Nanobody substitutions against Pathogenicity island protein, trial by trial

The target is Pathogenicity island protein, and the binder is a nanobody. Residues are numbered sequentially along each chain as shown.

Target sequence: MKVAEKPSIDKRAERIGLITGISDEIYFCSISRISTVYLERLNKYEWMAWRETYLPNSDKLKSHRLIARGGIRYVLSEAKKYIKYVTR

Starting nanobody: QVQLQESGGGLVQAGGSLRLSCAASGSISRILKNDWDRQAPGKQRELVATIFSIGYISYADSVKGRFTISRDNAKNTVYLQMNSLKPEDTAVYYCNALLLINKIGFTRYWGQGTQVTVSS

Computed backbone of the complex, before any changes:
Amino acid sequence: MKVAEKPSIDKRAERIGLITGISDEIYFCSISRISTVYLERLNKYEWMAWRETYLPNSDKLKSHRLIARGGIRYVLSEAKKYIKYVTR
Amino acid sequence: QVQLQESGGGLVQAGGSLRLSCAASGSISRILKNDWDRQAPGKQRELVATIFSIGYISYADSVKGRFTISRDNAKNTVYLQMNSLKPEDTAVYYCNALLLINKIGFTRYWGQGTQVTVSS
């Protein structure tokens, strides 16, 4: 009998609509033409998800917002809720 | 195209302080975050401190309350203030920067390292 393997963080992030930037380190999703959600490892146990918004036709940051900070399960859950809300 | 240069290492007695600097130069698009890592002889490299461009900060448990990371955005320089140094802090300290290119590209650059030696 084969024990089901725990899915990688890459796969877990992809399931909620994030794209892998660097495996096991950073993931992202464009939520509009001027906004991107990032999810990144802070250290062995902590992750952070946040949103950045840019000035139109620019790389210049207009604003940012923390979505969540904590363990990967919590941060993925909060990022999923946020992405669903802002892309409804 | 980006060079990172650490400075400020040296020999110090236990209980002393050092301030490391990591200056970035070259074609700097946008630094998403900066890390300080360290590696002692015979040990694996470990993450010591992280600062994000948006201001969030994290530390390894072993240095919390003793080390402070900060950044001067105008100079593209990150600092590590190390207080209450212990012999076990002896290591080569490396800075690194994760650059964000066109919102979705990521490239990491490392410095060459600076030696910190803490004597009893």
């Amino acid at each position: 009998m084969k024990v089901a393997e725990k899915p990688s963080i890459d796969k877990r992030a992809e399931r909620i609509g994030l794209i892998t930037g660097i495996s096991d380190e950073i993931y992202f999703c464009s939520i509009s033409r001027i906004s991107t959600v990032y999810l990144e490892r802070l250290n062995k146990y902590e992750w952070m998800a946040w949103r950045e918004t840019y000035l139109p036709n620019s790389d210049k940051l207009k604003s940012h917002r923390l979505i969540a900070r904590g363990g990967i399960r919590y941060v993925l859950s909060e990022a999923k809720k946020y992405i669903k809300y802002v892309t409804r | 195209q980006v060079q990172l240069q650490e400075s400020g290492g040296g020999l110090v007695q236990a209980g002393g302080s050092l301030r490391l600097s990591c200056a970035a130069s070259g074609s700097i698009s946008r630094i998403l975050k900066n890390d300080w890592d360290r590696q002692a002889p015979g040990k694996q490299r470990e993450l010591v401190a992280t600062i994000f461009s948006i201001g969030y900060i994290s530390y390894a448990d072993s240095v919390k309350g003793r080390f402070t990371i900060s950044r001067d955005n105008a100079k593209n320089t990150v600092y590590l203030q190390m207080n209450s140094l212990k012999p076990e802090d002896t290591a080569v300290y490396y800075c690194n920067a994760l650059l964000l290119i066109n919102k979705i590209g990521f490239t990491r650059y490392w410095g060459q390292g600076t030696q910190v030696t803490v004597s009893s």

All the structures and outcomes below were computed: a structure prediction model's confidence in the interface stood in for binding, and nothing was measured in the lab.

Trial 1. I54L, in CDR2, was made in the starting design. The modelled interaction got much stronger, so L54 was carried forward. The binder's I54 had packed against the target's W50 and H64; L54 kept both and added M48. The two side chains are equal in size but branch at different points, and leucine's shape probably suits this greasy patch better.

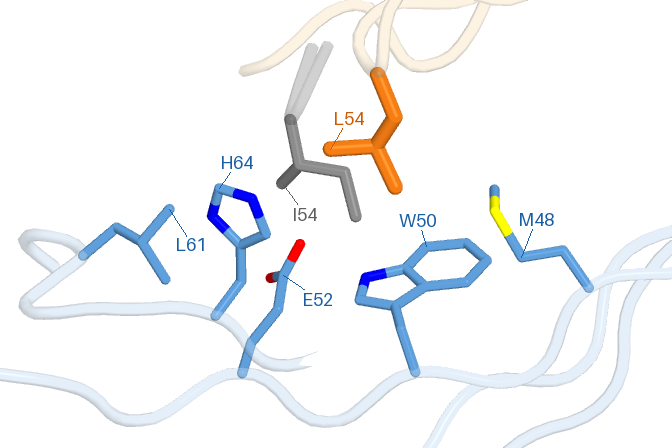
I54L, with the old side chain in gray, the new one in orange and target residues including M48, W50 and H64 in blue. In every panel, a dashed line is a polar contact in that particular model; a bond that most other predictions lack is treated as absent in the text.

Trial 2. The substitutions were S58G in CDR2 plus L100R and K103N in CDR3. Predicted binding was far weaker, and the working design stayed as it was. In that design, the binder's L100 packed on the target's Y38, while K103 formed a salt bridge with D59. The model could not place the variant confidently, so its new contacts cannot be read. Losing the positive charge opposite D59 may have hurt, but the three changes were not separated.

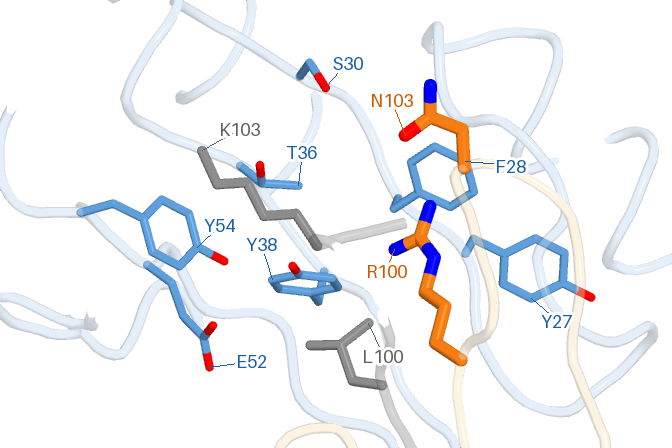
L100R and K103N, laid onto the earlier design's pose, near target residues Y38, Y54 and E52.

Trial 3. K33G in CDR1 was combined with L98I and K103D in CDR3. This brought a large predicted loss, and none of the three was kept. Before the change, the binder's K33 and K103 made salt bridges with the target's E25 and D59, and L98 packed on I22. Again the variant had no reliable placement. Removing one positive charge and reversing another beside acidic residues is a likely problem, though the share of each substitution is unknown.

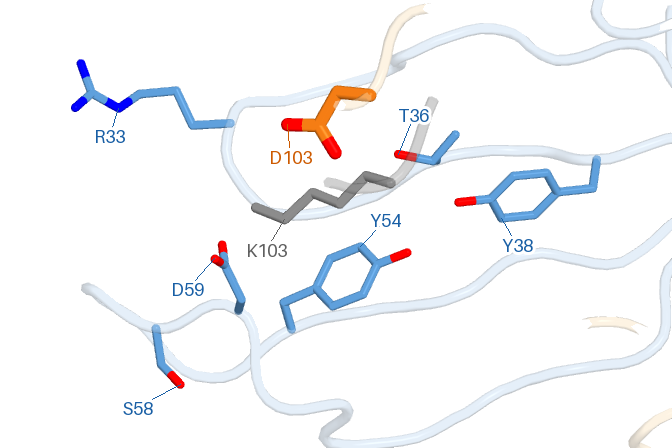
K103D, laid onto the earlier design's pose, near target residues D59, Y54 and Y38.

Trial 4. N34T in CDR1, L54M in CDR2 and N102R in CDR3 were tried together. The variant ranked higher, and all three were carried forward. The binder's M54 still packed on the target's M48 and H64 but no longer on W50. Residue 34 had no steady target contact before or after, and residue 102 stayed only loosely near D59. Arginine's positive charge beside that acid may have helped, but the contacts do not settle which change mattered.

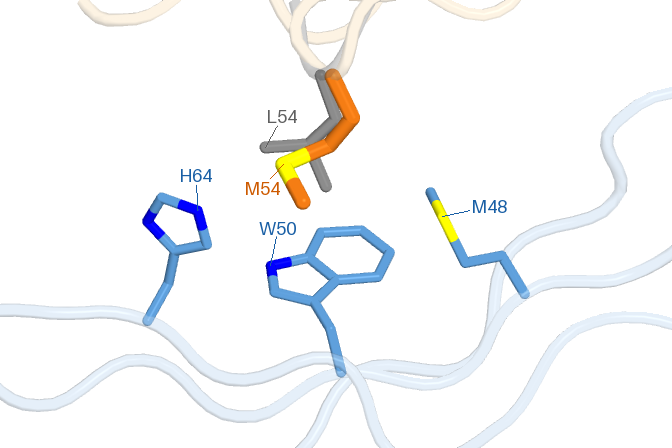
L54M, near target residues M48, W50 and H64.

Trial 5. F52L, in CDR2, was tested alone. Computed binding went down sharply, and F52 was retained. The binder's F52 had packed on the target's E40 and L42, but the leucine variant had no trustworthy pose from which to read replacement contacts. Leucine is greasy but lacks the flat aromatic ring, which may have been important in this version of the binder.

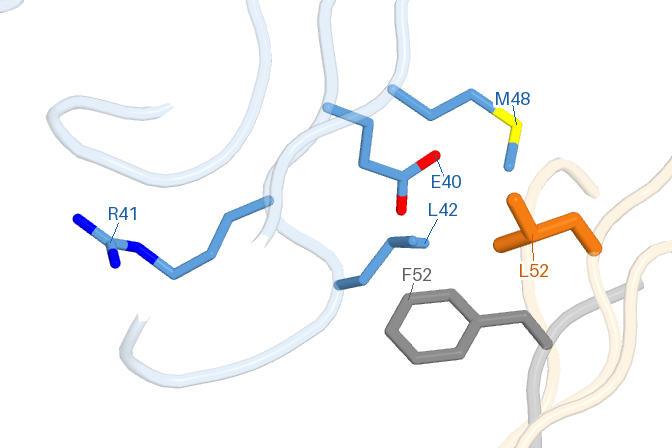
F52L, near target residues E40, R41, L42 and M48.

Trial 6. F52S put a small polar side chain at the same CDR2 position. The modelled interaction became much weaker, and the working design again kept F52. The binder's S52 made only light contact with the target's L42 and M48. Elsewhere, K33 lost its salt bridge with E25 and L98 its packing on I22, although L32 now packed on W50 and S58 hydrogen-bonded to N43. The likeliest reason is the loss of a large hydrophobic surface.

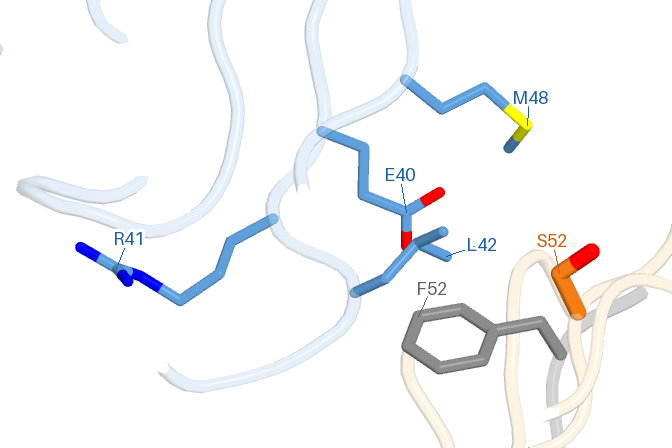
F52S, near target residues E40, R41, L42 and M48.

Trial 7. L32F in CDR1, S53G in CDR2 and L98I in CDR3 were introduced together. There was a predicted gain, and all three joined the working design. The binder's L32 had made slight contact with the target's I26 and E40, whereas F32 packed on I26, Y38 and W50. The backbone of G53 hydrogen-bonded to E40, I98 touched both I22 and E25, and R102 formed a salt bridge with D59. In exchange, L100 and K103 lost contacts with Y38. The larger aromatic side chain at 32 may have contributed, but the gain belongs to the set.

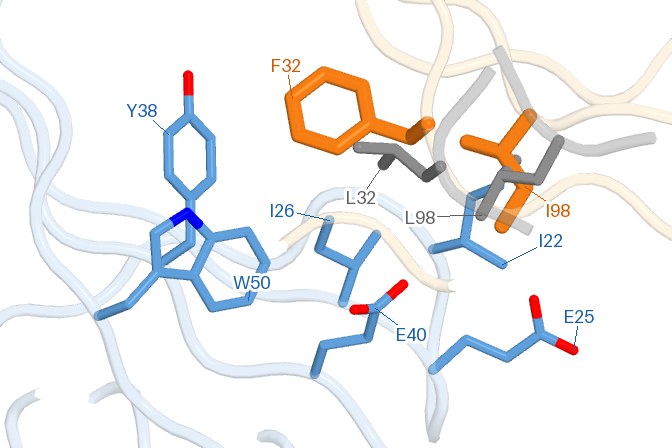
L32F and L98I, near target residues I26, Y38, W50, I22 and E25.

Trial 8. K33G, in CDR1, was now tested by itself. It ranked lower, and K33 stayed. The binder's lysine had been only lightly in touch with the target's E25 and E40. With glycine, the backbone at 33 hydrogen-bonded to E40 and Y56 also packed on M48, yet these additions did not rescue the prediction. The loss of a positive charge close to two acidic residues is a plausible reason.

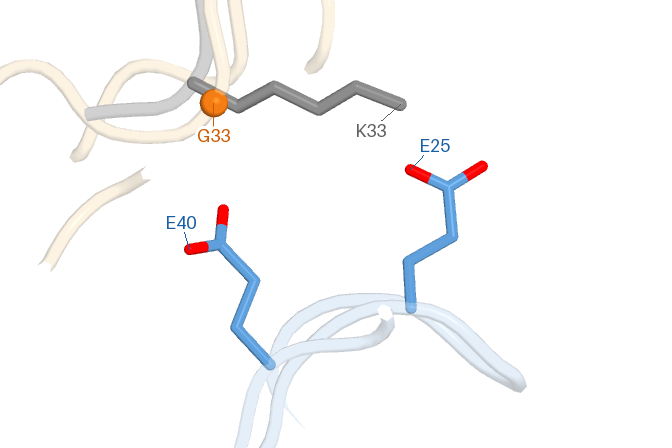
K33G, near target residues E25 and E40.

Trial 9. S29V, in CDR1, left predicted binding essentially unchanged and was not adopted. The binder's S29 had lain loosely beside the target's D59, and V29 packed against it more closely. That extra contact brought no clear benefit, perhaps because a greasy side chain has little to offer a charged one.

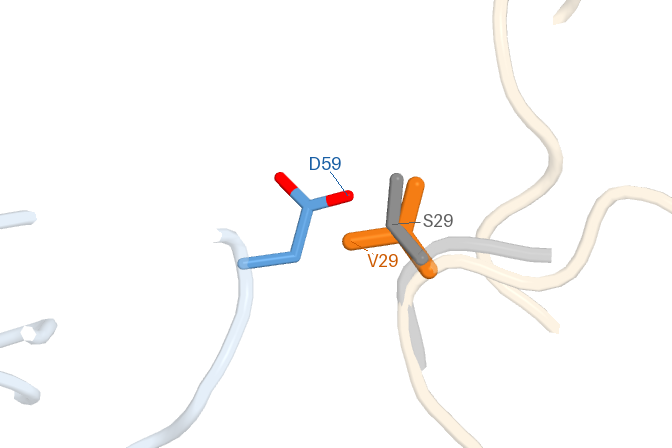
S29V, near target residue D59.

Trial 10. S29F in CDR1 was combined with I101S and T107I in CDR3. The computed result was level with the working design, which was left alone. The binder's F29 packed on the target's Y54 and D59, a broader contact than serine had made. Residue 101 had no steady target contact in either form, and residue 107 remained lightly placed against I22. The contacts do not show whether small effects cancelled out.

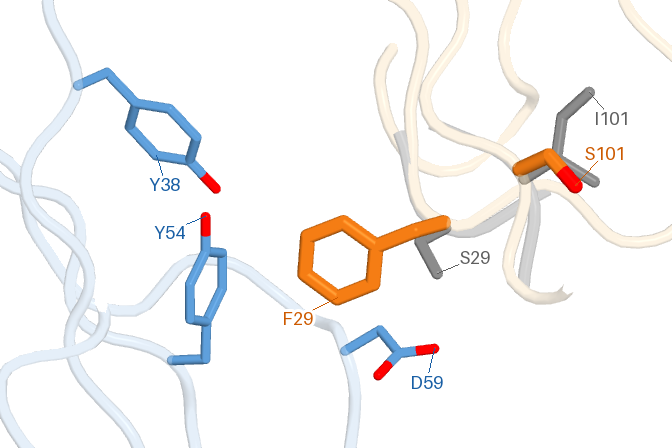
S29F and I101S, near target residues Y54, D59 and Y38.

Trial 11. The set was F32Y in CDR1, F52L in CDR2 and R102M in CDR3. Predicted binding was much weaker, and all three were dropped. The binder's Y32 kept its packing on the target's I26 and Y38 and gained a hydrogen bond to Y38, but lost W50. L52 still packed on E40 and L42 and added M48. M102, being uncharged, could not keep arginine's salt bridge with D59, which may be part of the cost; new K33 contacts with E40 and R41 did not make up for it.

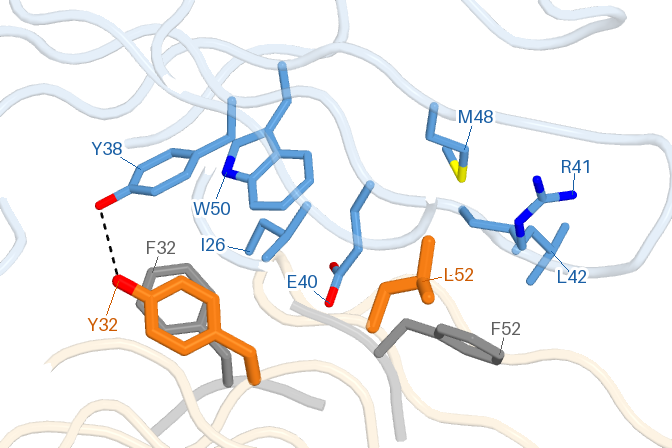
F32Y and F52L, near target residues Y38, W50, I26, E40 and L42.

Trial 12. Three neighboring CDR2 residues changed at once: F52A, G53S and M54F. The modelled interaction was about as strong as before, so the working design did not change. The binder's A52 touched the target's E40 and L42 only lightly. S53 hydrogen-bonded to E40 and packed on W50, while F54 covered M48, W50, H64, R65 and L66. The broad aromatic side chain at 54 may have offset the smaller one at 52, but this trial cannot prove it.

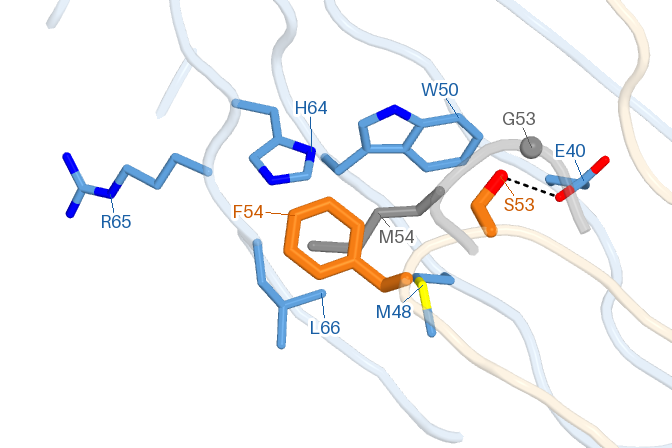
G53S and M54F, near target residues E40, M48, W50, H64 and L66.

Trial 13. T34N in CDR1 was joined by G53S and M54I in CDR2. Computed binding fell by a large margin, and the set was rejected. The binder's I54 kept the target's M48 and W50 but lost H64 and L66, both of which M54 had packed against. S53 no longer had the hydrogen bond to E40 that glycine's backbone had made, and residue 34 still had no steady contact. Isoleucine's shorter reach at 54 is a reasonable suspect, although the substitutions came together.

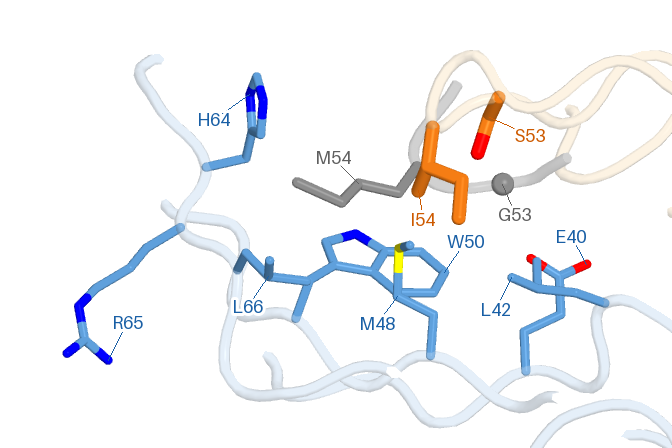
G53S and M54I, near target residues E40, M48, W50, H64 and L66.

Trial 14. S29I and F32S in CDR1 were paired with G53S in CDR2. This was a predicted loss, and the working design was kept. The binder's S32 had no steady contact, where F32 had packed on the target's I26, Y38 and W50. Other contacts were gained: I29 packed on D59, S53 hydrogen-bonded to E40 and packed on W50, and R30 hydrogen-bonded to Y38. Swapping a large aromatic side chain for a small polar one probably outweighed them.

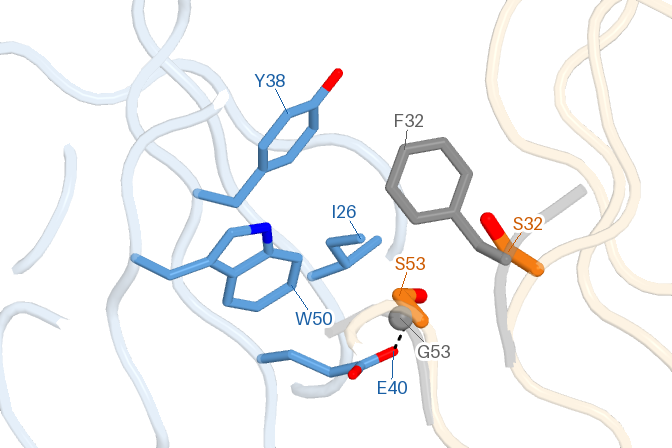
F32S and G53S, near target residues I26, Y38, W50 and E40.

Trial 15. F52S and S58D in CDR2 came with T107I in CDR3. The modelled interaction got stronger, and all three were carried forward. The binder's S52 touched the target's E40 and L42 only lightly, where F52 had packed on them. D58 had no steady contact, and I107 stayed lightly against I22. The backbone of K33 gained a hydrogen bond to E40. These contacts do not clearly explain the gain, nor why F52S was acceptable here after failing alone in an earlier version of the binder.

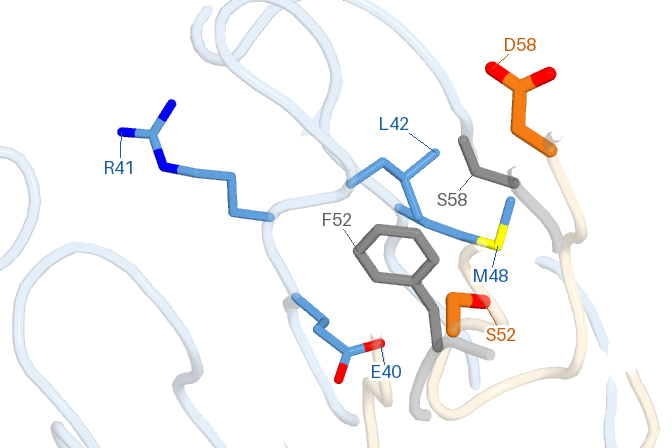
F52S and S58D, near target residues E40, R41, L42 and M48.

Trial 16. F32Y in CDR1 was tried with S52K and Y56H in CDR2. The variant ranked far lower and was discarded. In the working design, the binder's F32 packed on the target's I26, Y38 and W50, while Y56 packed on L42, M48 and R69 and hydrogen-bonded to R69. The model gave no dependable position for the variant. Histidine is smaller than tyrosine and may cover less of this patch, but the loss cannot be assigned to one change.

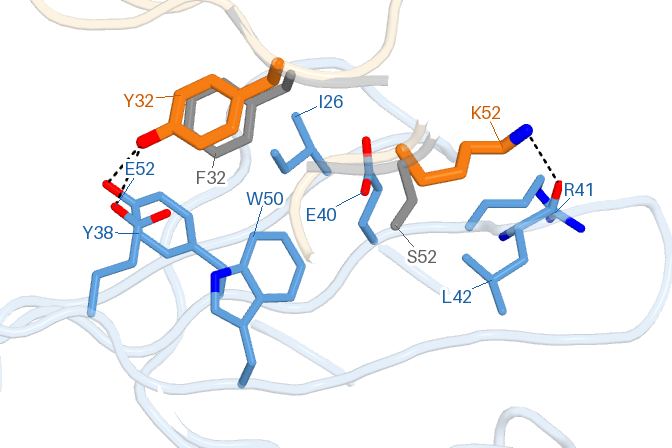
F32Y and S52K, near target residues I26, Y38, W50, E40 and L42.

Trial 17. F32I, in CDR1, was made alone. Predicted binding dropped steeply, and F32 was kept. The binder's I32 only grazed the target's I26 and E40, losing the packing on Y38 and W50, and the backbone hydrogen bond from K33 to E40 disappeared as well. Isoleucine is hydrophobic but smaller and not aromatic, which probably explains its poorer match to the target's aromatic residues.

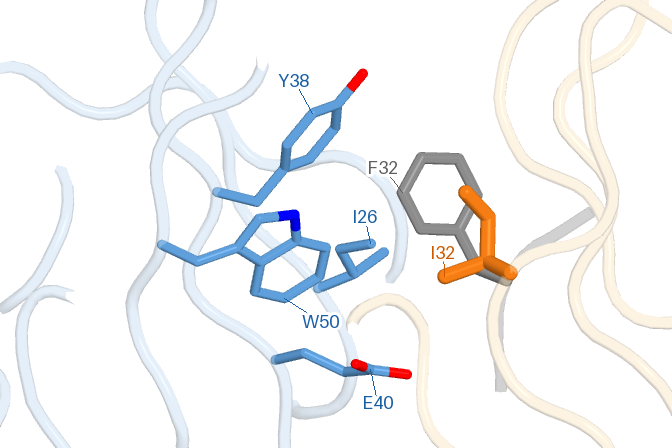
F32I, near target residues I26, Y38, E40 and W50.

Trial 18. S29N and R30L in CDR1 were combined with S52I in CDR2. The outcome was a large predicted loss, and the working design was unchanged. The binder's R30 had held a salt bridge with the target's E52; L30 packed on E52, Y38 and Y54 but carried no charge. I52 packed on E40 and L42, N29 stayed loosely beside D59, and Y56 lost its hydrogen bond to R69. The missing salt bridge is a likely contributor, though not an isolated one.

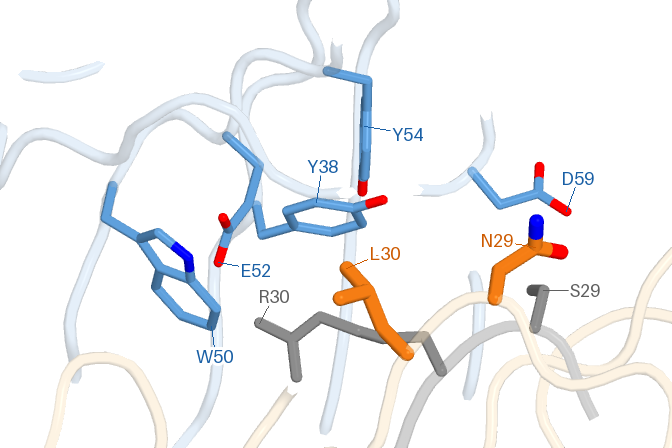
S29N and R30L, near target residues E52, Y38, Y54 and D59.

Trial 19. Y56R in CDR2 was tested with I98V and R108K in CDR3. Computed binding went down, and none of the three was adopted. The binder's R56 kept the target's M48 but lost L42 and sat close to R69, a residue of like charge. V98 still packed on I22, and K108 preserved the salt bridge with E25. Repulsion between the two arginines is the most plausible reason, but the trial does not isolate it.

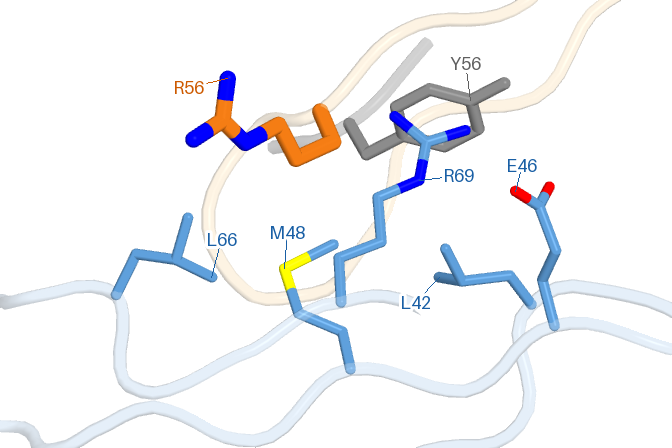
Y56R, near target residues R69, M48, L42, L66 and E46.

The best design overall was the one from trial 15, predicted to be far better than the starting nanobody. It carries L32F, N34T, F52S, S53G, I54M, S58D, L98I, N102R and T107I.

Final nanobody: QVQLQESGGGLVQAGGSLRLSCAASGSISRIFKTDWDRQAPGKQRELVATISGMGYIDYADSVKGRFTISRDNAKNTVYLQMNSLKPEDTAVYYCNAILLIRKIGFIRYWGQGTQVTVSS

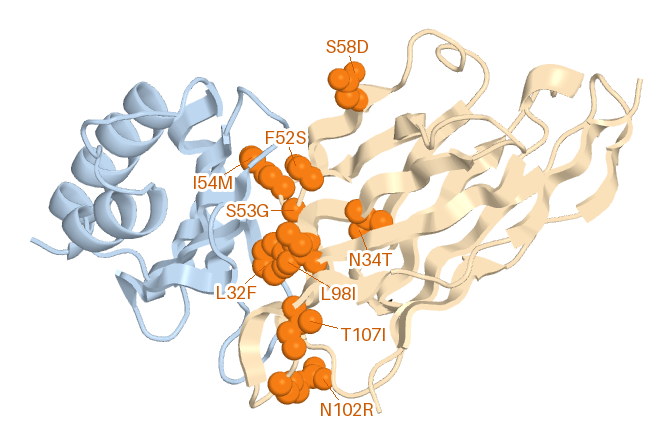
The whole final complex, with the target in pale blue, the binder in pale orange and the side chains that differ from the start as orange spheres.

What this target wants from a binder, as far as the predictions go, is a greasy, partly aromatic surface framed by positive charges. The clearest preference is phenylalanine at binder position 32, against the target's I26, Y38 and W50: isoleucine alone cost a great deal, and tyrosine and serine appeared only in losing sets. At 54, the predictions favor leucine or methionine over isoleucine on the patch around M48, W50 and H64. Phenylalanine there was neutral, but only alongside other changes.

Positive charge suits the acidic residues. K33 is worth keeping near E25 and E40, since glycine alone weakened the prediction. R30 with E52 and R102 with D59 also look worth keeping, though their losses came in mixed sets. At 108, lysine kept arginine's salt bridge with E25. Tyrosine is the safer choice at 56, with arginine near R69 best avoided, again on combined evidence. F106 packs on G21, I22, I26, F28 and Y38 in the final model, but it was never varied.

Other positions call for caution. Position 29 tolerated valine without gaining from it. Glycine at 53 came in with a winning set, yet sets that reverted it to serine ranged from neutral to much worse. Position 52 shows that context matters: serine failed alone, then formed part of a winning set after other residues had changed. A substitution rejected in one version of a binder may merit another test in a later one.